The target was a sensor protein from Gammaproteobacteria, possibly a single domain of it.

Target sequence: MSIVLSQVGRDLQIFNSLKANMADYLLLDGELCANVQGNLMDEMLITIIQGHAQRLGMKTIAGPVVLPLVMDTLSGIGVDLIYGDVIADAQPLDLLVNSSYFAIN

Starting minibinder sequence: MSSKLNQLFELASELGLTPEELAEAFIRFARRNLGDDGDVFGFSDGEDFSVIFARIDDPDDPVFELDGGSDSDLAALFDYIIELRKAA

This is the structural model for those sequences.
Amino acid sequence: MSIVLSQVGRDLQIFNSLKANMADYLLLDGELCANVQGNLMDEMLITIIQGHAQRLGMKTIAGPVVLPLVMDTLSGIGVDLIYGDVIADAQPLDLLVNSSYFAIN
Amino acid sequence: MSSKLNQLFELASELGLTPEELAEAFIRFARRNLGDDGDVFGFSDGEDFSVIFARIDDPDDPVFELDGGSDSDLAALFDYIIELRKAA
Repeated sequence: MSIVLSQVGRDLQIFNSLKANMADYLLLDGELCANVQGNLMDEMLITIIQGHAQRLGMKTIAGPVVLPLVMDTLSGIGVDLIYGDVIADAQPLDLLVNSSYFAIN
Repeated sequence: MSSKLNQLFELASELGLTPEELAEAFIRFARRNLGDDGDVFGFSDGEDFSVIFARIDDPDDPVFELDGGSDSDLAALFDYIIELRKAA
């Protein structure tokens, strides 16, 4: 069983509330993910958060994603799970359990 | 108003990242955006330090620059960037 605990992004107060191994998943801030294409600072922030999640044994979730180029960027960074209109059938709980259907790095 | 590099160091501090972990992120970012020849360089103009992301064969034409770092944070970071550069 996997639990999405928190949204992580530019809001550093959210980071302060994510202490210890409280969750299996980190949900990336939707505006950070939506603006990643063409915004190198946002791409760097997601890269750092992804590396942090990996060291904690956590998986990252990004969404909602509409544009295929945004999905390509997030996948290239190494984000584990992506949801949104870019995916034909978006069922968040089923997506977390059935990772073979939605491009996983 | 915080500089870009200070924003990243604040994030790293809040997450408890080591300089090695931040160096890994910088190298991954460089390689993602610039390919296998992408790298990370330190630059100083006396008082201000910055990190630039550029191709190894054209470091004077960076694709991205982070300004506003402190000397001590950059020294530790670049010790690890040098090590990661050799491993990659």

Every structure and binding effect described here was predicted by computation, and none was measured.

## Mutant 1: A25I

A25I gave a predicted loss. Ala25, in the binder's second helix, lay against target Ile48. Isoleucine kept that contact, but binder Leu22 came away from Ile48, and binder Leu17 from target His52. The larger, branched side chain probably held its neighbors off the surface, and alanine was retained.

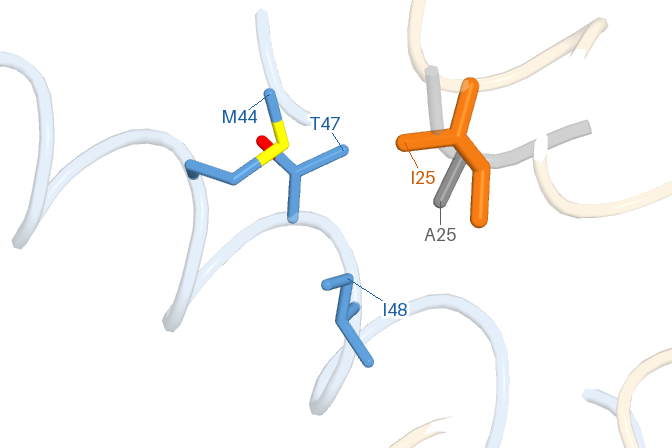
A25I near target Met44, Thr47 and Ile48, with the old side chain gray, the new one orange and target residues blue. Dashes in these pictures mark polar contacts in a single prediction; the text goes by what most predictions agree on, which may be fewer bonds.

## Mutant 2: F64M

F64M left predicted binding essentially unchanged. From the binder's third strand, Phe64 covered target Leu40 and Met41, whereas methionine reached Leu40 and Met44. One hydrophobic contact apparently made up for another, and the parent sequence kept phenylalanine.

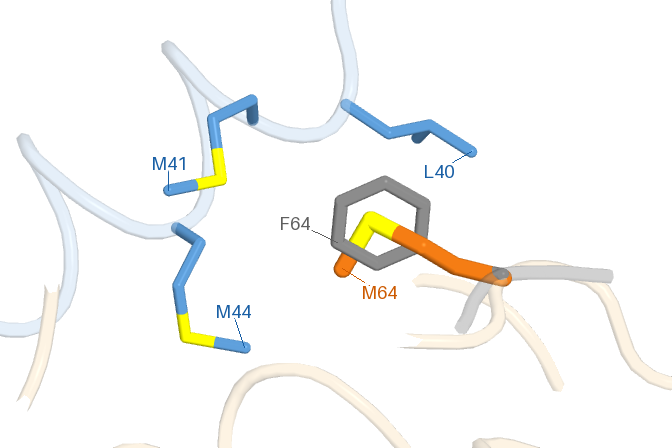
F64M beside target Leu40, Met41 and Met44.

## Mutant 3: L17Y

The L17Y mutant was predicted to bind worse. Leu17, in a binder loop, rested on target His52. Tyrosine instead met target Ile48 and Arg55 and formed a hydrogen bond to the Ile48 backbone. Meanwhile, binder Leu22 and Ala25 lost touch with Ile48, and binder Phe53 with target Met44. The new bond seemed poor compensation for the disturbed hydrophobic packing.

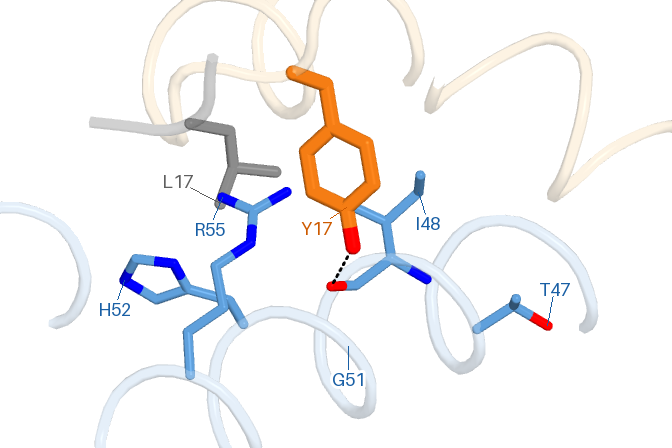
L17Y among target Thr47, Ile48, Gly51, His52 and Arg55.

## Mutant 4: L8Q

L8Q caused a large predicted loss. Leu8, in the binder's first helix, sat among target Met41, Met44, Leu45 and Ile48. With glutamine, the complex could not be modelled reliably. Burying an amide without hydrogen-bond partners is costly, which may explain the result on this nonpolar patch.

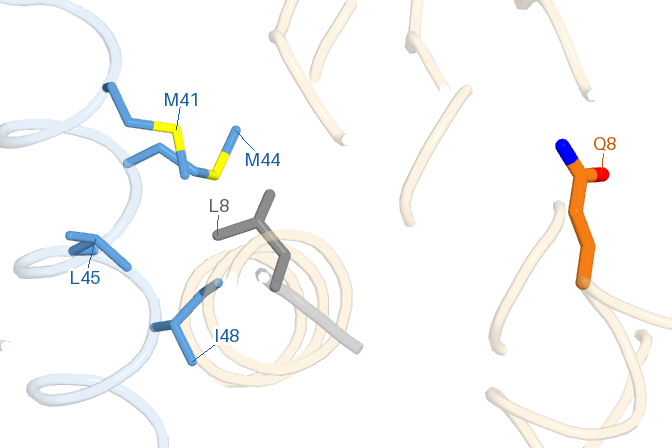
L8Q, overlaid on the parent's pose, with target Met41, Met44, Leu45 and Ile48.

## Mutant 5: E10D+L17Y

For E10D+L17Y, the predicted effect was negative. Glu10, in the binder's first helix, only grazed target Leu12, while binder Leu17 lay on target His52. The mutant's placement was uncertain. Since L17Y had been unfavorable alone, the pair revealed little about shortening glutamate to aspartate.

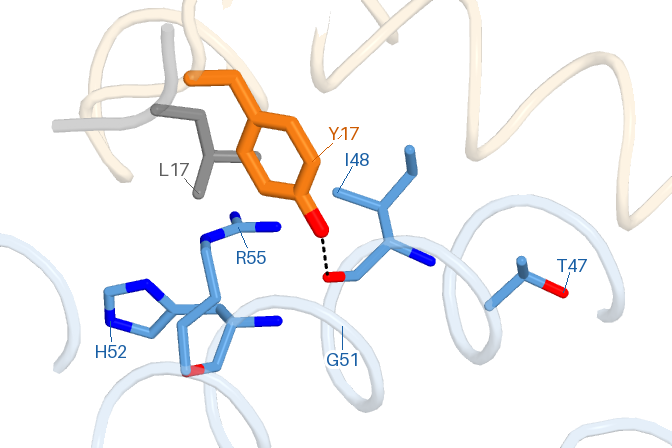
L17Y from this pair, near target Thr47, Ile48, Gly51, His52 and Arg55.

## Mutant 6: K4F

K4F was predicted to bind much worse. Lys4, early in the binder's first helix, leaned on target Met41, and no dependable arrangement emerged with phenylalanine. Lysine can lay its carbon chain on a hydrophobic residue while leaving its charge in water, something a rigid ring perhaps could not imitate.

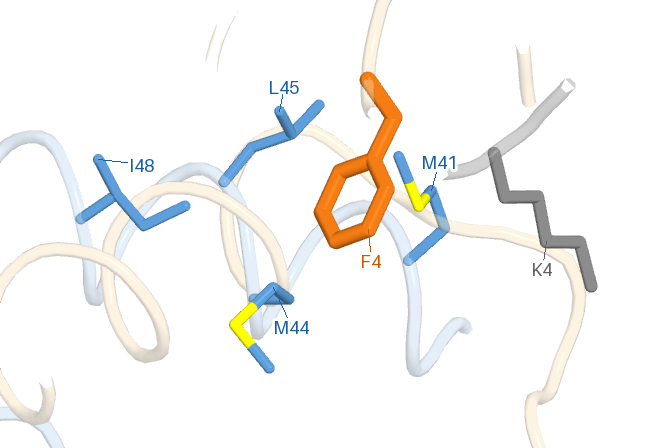
K4F, overlaid on the parent's pose, with target Met41, Met44, Leu45 and Ile48.

## Mutant 7: L22Q

A large predicted loss followed L22Q. Leu22, in the binder's second helix, helped cover target Ile48, and the glutamine mutant found no well-defined position on the target. As at binder position 8, a polar amide was probably a poor partner for a hydrocarbon surface.

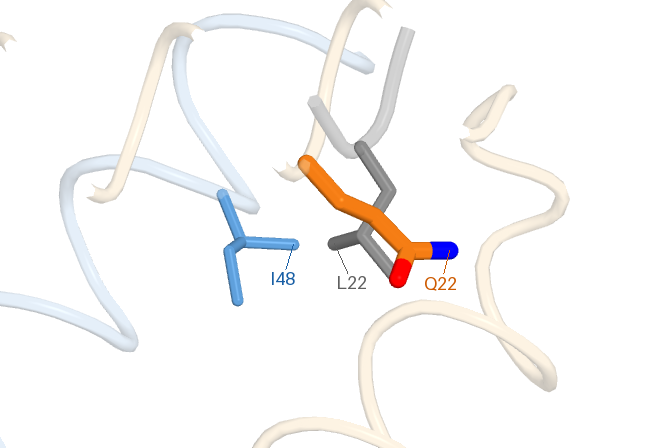
L22Q beside target Ile48.

## Mutant 8: L8V

L8V produced a predicted gain. Whereas binder Leu8 had spanned target Met41, Met44, Leu45 and Ile48, valine touched only Ile48. However, binder Gln7 now reached Met41, and binder Leu11 gained contact with Leu45 and target Ile49. A smaller side chain that remained nonpolar may have let the first helix settle more favorably. This mutant became the parent sequence.

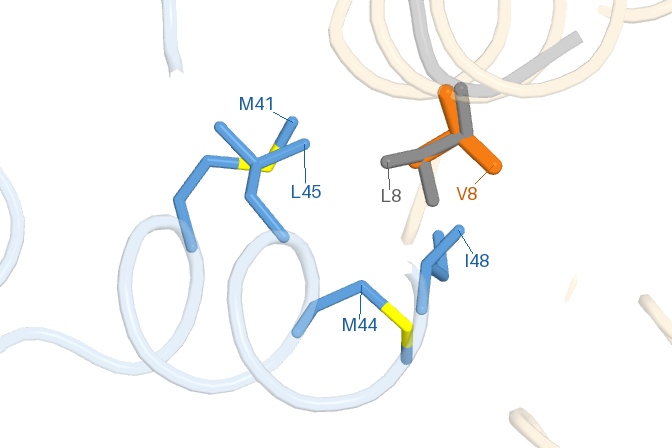
L8V facing target Met41, Met44, Leu45 and Ile48.

## Mutant 9: L22F+F29V

The predicted effect of L22F+F29V was strongly negative. In the binder's second helix, Leu22 had contacted target Ile48, and Phe29 had covered target Leu40, Glu43 and Met44. The mutant gave no trustworthy complex. Crowding at one site or a cavity at the other could have been responsible, but this pair could not distinguish them.

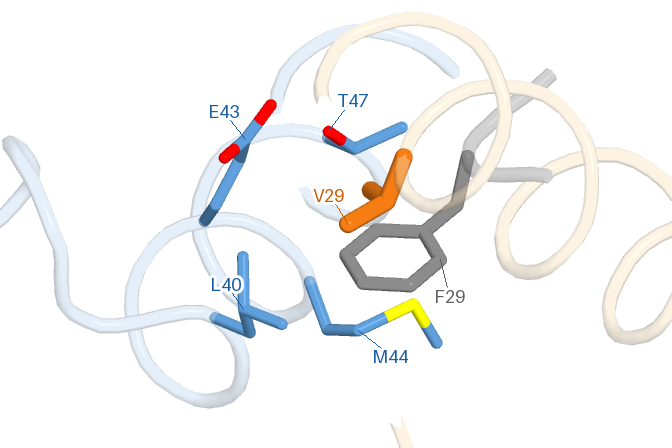
F29V from this pair, near target Leu40, Glu43, Met44 and Thr47.

## Mutant 10: R32L+F53I

R32L+F53I also brought a large predicted loss. Arg32, in the binder's second helix, had lain against target Gly76, and Phe53, in its second strand, against target Met44. The new binding geometry was unresolved. Both replacements shortened a side chain's reach and one removed a charge, but neither could be blamed individually.

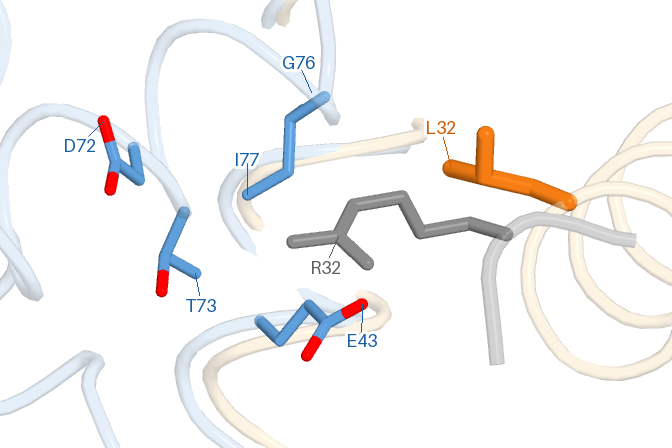
R32L, overlaid on the parent's pose, with target Glu43, Asp72, Thr73, Gly76 and Ile77.

## Mutant 11: L17F

With L17F, the binder was predicted to bind far worse. Its loop residue Leu17 had rested on target His52, and phenylalanine left the docking uncertain. Together with the tyrosine result, this suggested that an aromatic ring fitted the site poorly, with or without a hydroxyl group.

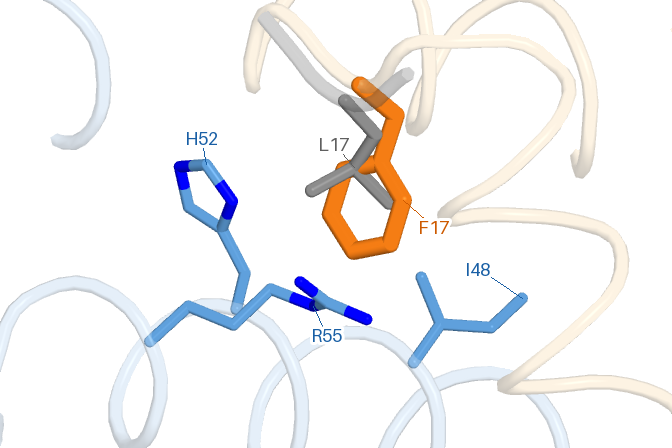
L17F near target Ile48, His52 and Arg55.

## Mutant 12: E21A+A25I

E21A+A25I resulted in a predicted loss. Alanine at position 21, in the binder's second helix, still touched target Arg55 but could not form the glutamate's salt bridge. Binder Ile25 added target Thr47 to its Ile48 contact, while a hydrogen bond from binder Arg28 to target Gln54 disappeared. Losing these polar interactions plausibly hurt, although A25I had already been unfavorable alone.

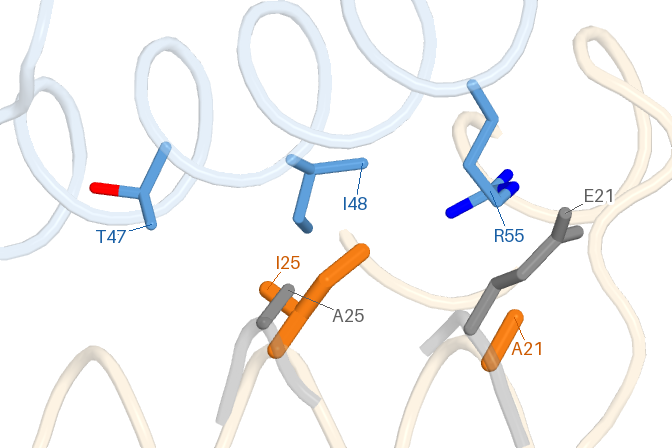
E21A+A25I facing target Thr47, Ile48 and Arg55.

## Mutant 13: F29V

F29V alone gave a large predicted loss. Without the binder's Phe29 ring over target Leu40, Glu43 and Met44, no convincing complex was obtained. Valine was probably too short to fill that space. This replacement could therefore have accounted for the loss in L22F+F29V, leaving the effect of L22F unknown.

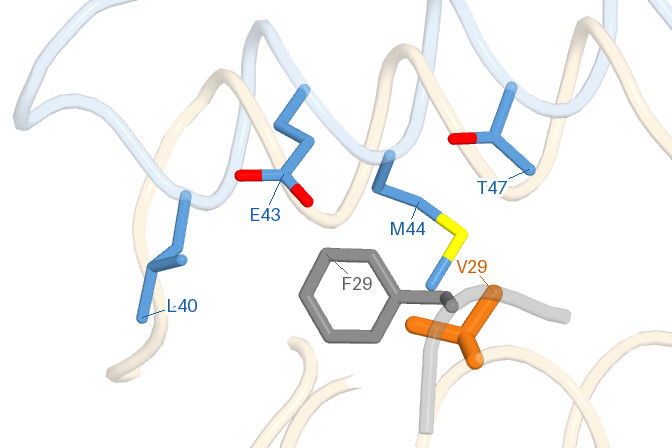
F29V, overlaid on the parent's pose, with target Leu40, Glu43, Met44 and Thr47.

## Mutant 14: E14A

For E14A, the predicted effect was strongly negative. In the parent sequence, Glu14 of the binder's first helix lay against target Leu12 and Phe15. The alanine mutant could not be placed with confidence. Glutamate may have shielded these residues with its methylene groups while keeping its charge solvated, a role beyond alanine's reach.

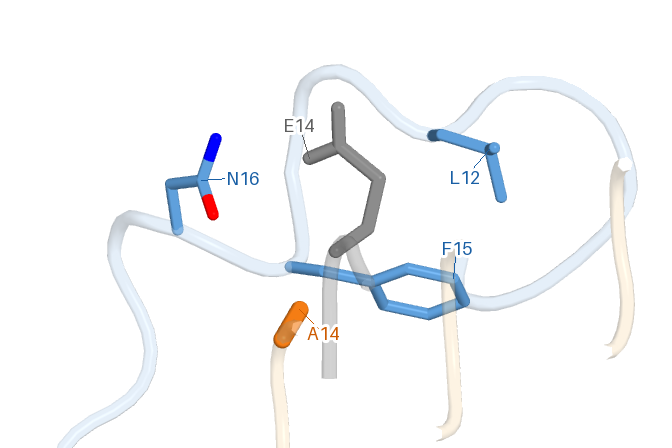
E14A, overlaid on the parent's pose, with target Leu12, Phe15 and Asn16.

## Mutant 15: G42V+L74D

The G42V+L74D mutant was predicted to bind better. Position 42, in the binder's first strand, and position 74, in its third helix, had no persistent contact with the target before or after. Elsewhere, a backbone hydrogen bond appeared between binder Glu14 and target Asn16. An indirect effect through the fold was possible, but neither replacement could be credited separately. Both entered the parent sequence.

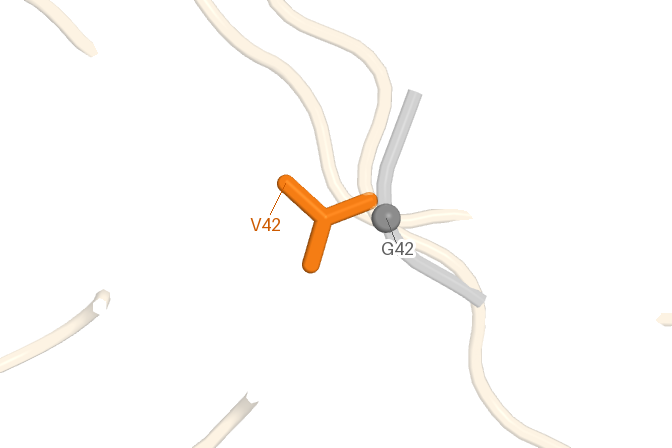
G42V, with no target residue near enough to be shown.

## Mutant 16: F29V

In the new parent sequence, F29V again caused a large predicted loss. This time the contacts could be read: valine kept target Glu43 and Met44 and gained Thr47, but no longer reached Leu40. Binder Glu14 also lost its backbone hydrogen bond to target Asn16, and binder Glu24 its salt bridge to target Arg55. Removing the ring seemed to disturb the interface well beyond its own site.

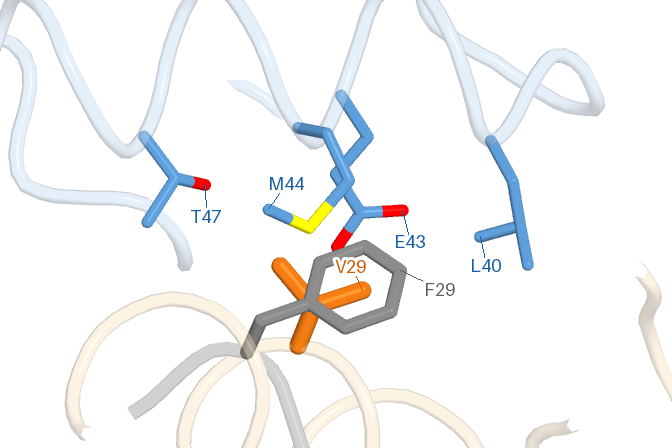
F29V facing target Leu40, Glu43, Met44 and Thr47.

## Mutant 17: D73T

D73T yielded a predicted gain. Neither aspartate nor threonine at this position in the binder's third helix made lasting contact with the target, and the hydrogen bond between binder Glu14 and target Asn16 was lost. The contacts did not explain the improvement. Threonine was carried into the parent sequence.

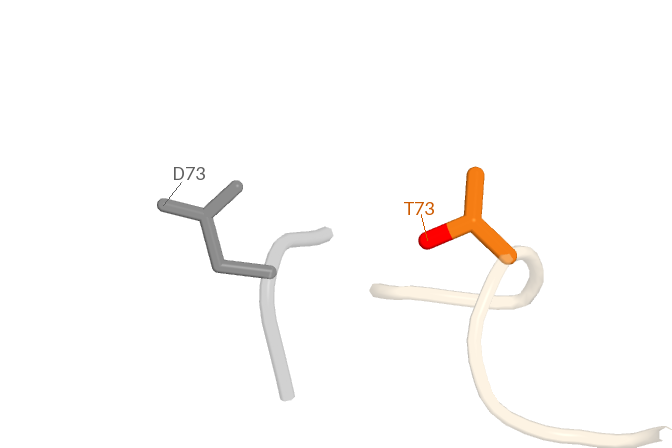
D73T, with the previous binder overlaid on the new pose and no target residue near enough to be shown.

## Mutant 18: F29V+L34F

F29V+L34F was predicted to bind much worse. Binder Phe29 had covered target Leu40, Glu43 and Met44, whereas Leu34, later in the same helix, had no stable contact with the target. The mutant's orientation remained in doubt. Adding a ring at position 34 evidently did not make up for removing the one at 29.

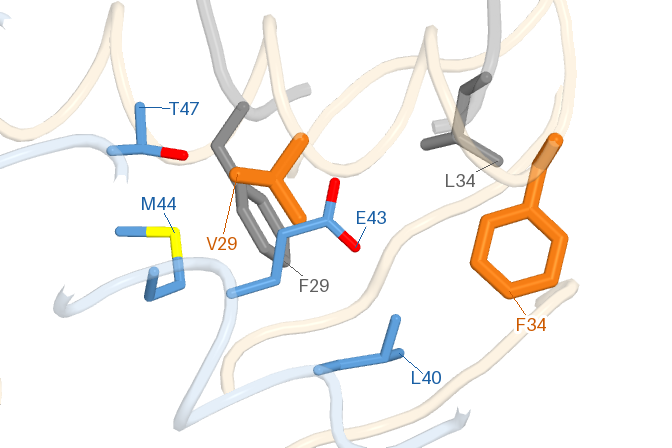
F29V+L34F, with target Leu40, Glu43, Met44 and Thr47.

## Mutant 19: F29V

Tried alone in the parent sequence carrying Thr73, F29V once more had a strongly negative predicted effect. No reliable model emerged once the binder's ring was removed from target Leu40, Glu43 and Met44. The apparent need for a large side chain here had survived each change of background.

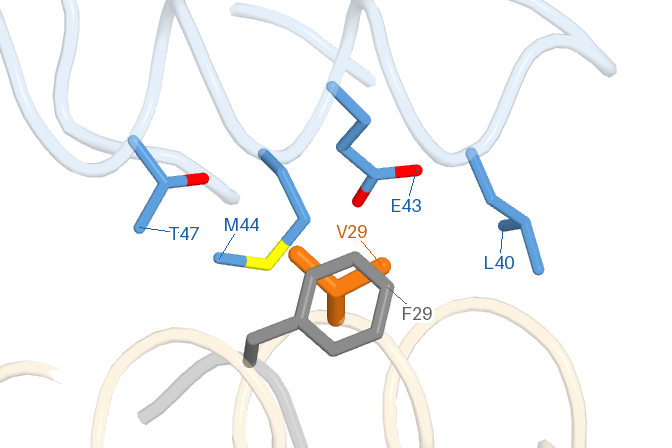
F29V near target Leu40, Glu43, Met44 and Thr47.

## The final sequence and the target's preferences

The best design was mutant 17, carrying L8V+G42V+D73T+L74D. It was predicted to bind far better than the starting minibinder, and its interface was modelled with confidence.

Final sequence: MSSKLNQVFELASELGLTPEELAEAFIRFARRNLGDDGDVFVFSDGEDFSVIFARIDDPDDPVFELDGGSDSTDAALFDYIIELRKAA

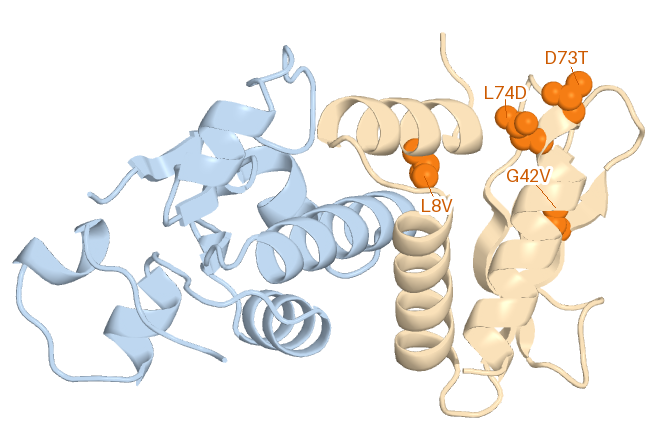
The final complex, with the target pale blue, the binder pale orange and side chains that differ from the start shown as orange spheres.

The predictions favored close nonpolar coverage of the target's helical surface from Leu40 to His52. Around target Ile48, the binder did best with valine at 8, leucine at 22 and alanine at 25, accompanied by Leu11. Binder Leu15 and Leu17 covered target His52. Toward target Leu40 and Met44, larger side chains prevailed: Phe29 was the most consistently supported, with Phe26, Phe53 and Phe64 alongside it, although methionine served about as well at 64.

Long or polar side chains bordered this core. Binder Lys4 and Gln7 lay on target Met41, binder Glu21 paired with target Arg55, and binder Arg28 hydrogen-bonded to target Gln54. Binder Arg32 and Asn33 engaged target Glu43, with Arg32 also reaching the Thr73 backbone, Gly76 and Ile77 of the target. Of these, only Lys4 was tested alone. Keeping binder Glu14 was also favored, although it was not among the final contacts.

The predictions disfavored glutamine at binder positions 8 and 22, aromatic rings at 4 and 17, isoleucine at 25, and shortening to alanine at 14 or valine at 29. They favored fit over added bulk, and the gains from G42V+L74D and D73T suggested that positions away from the interface also deserved attention.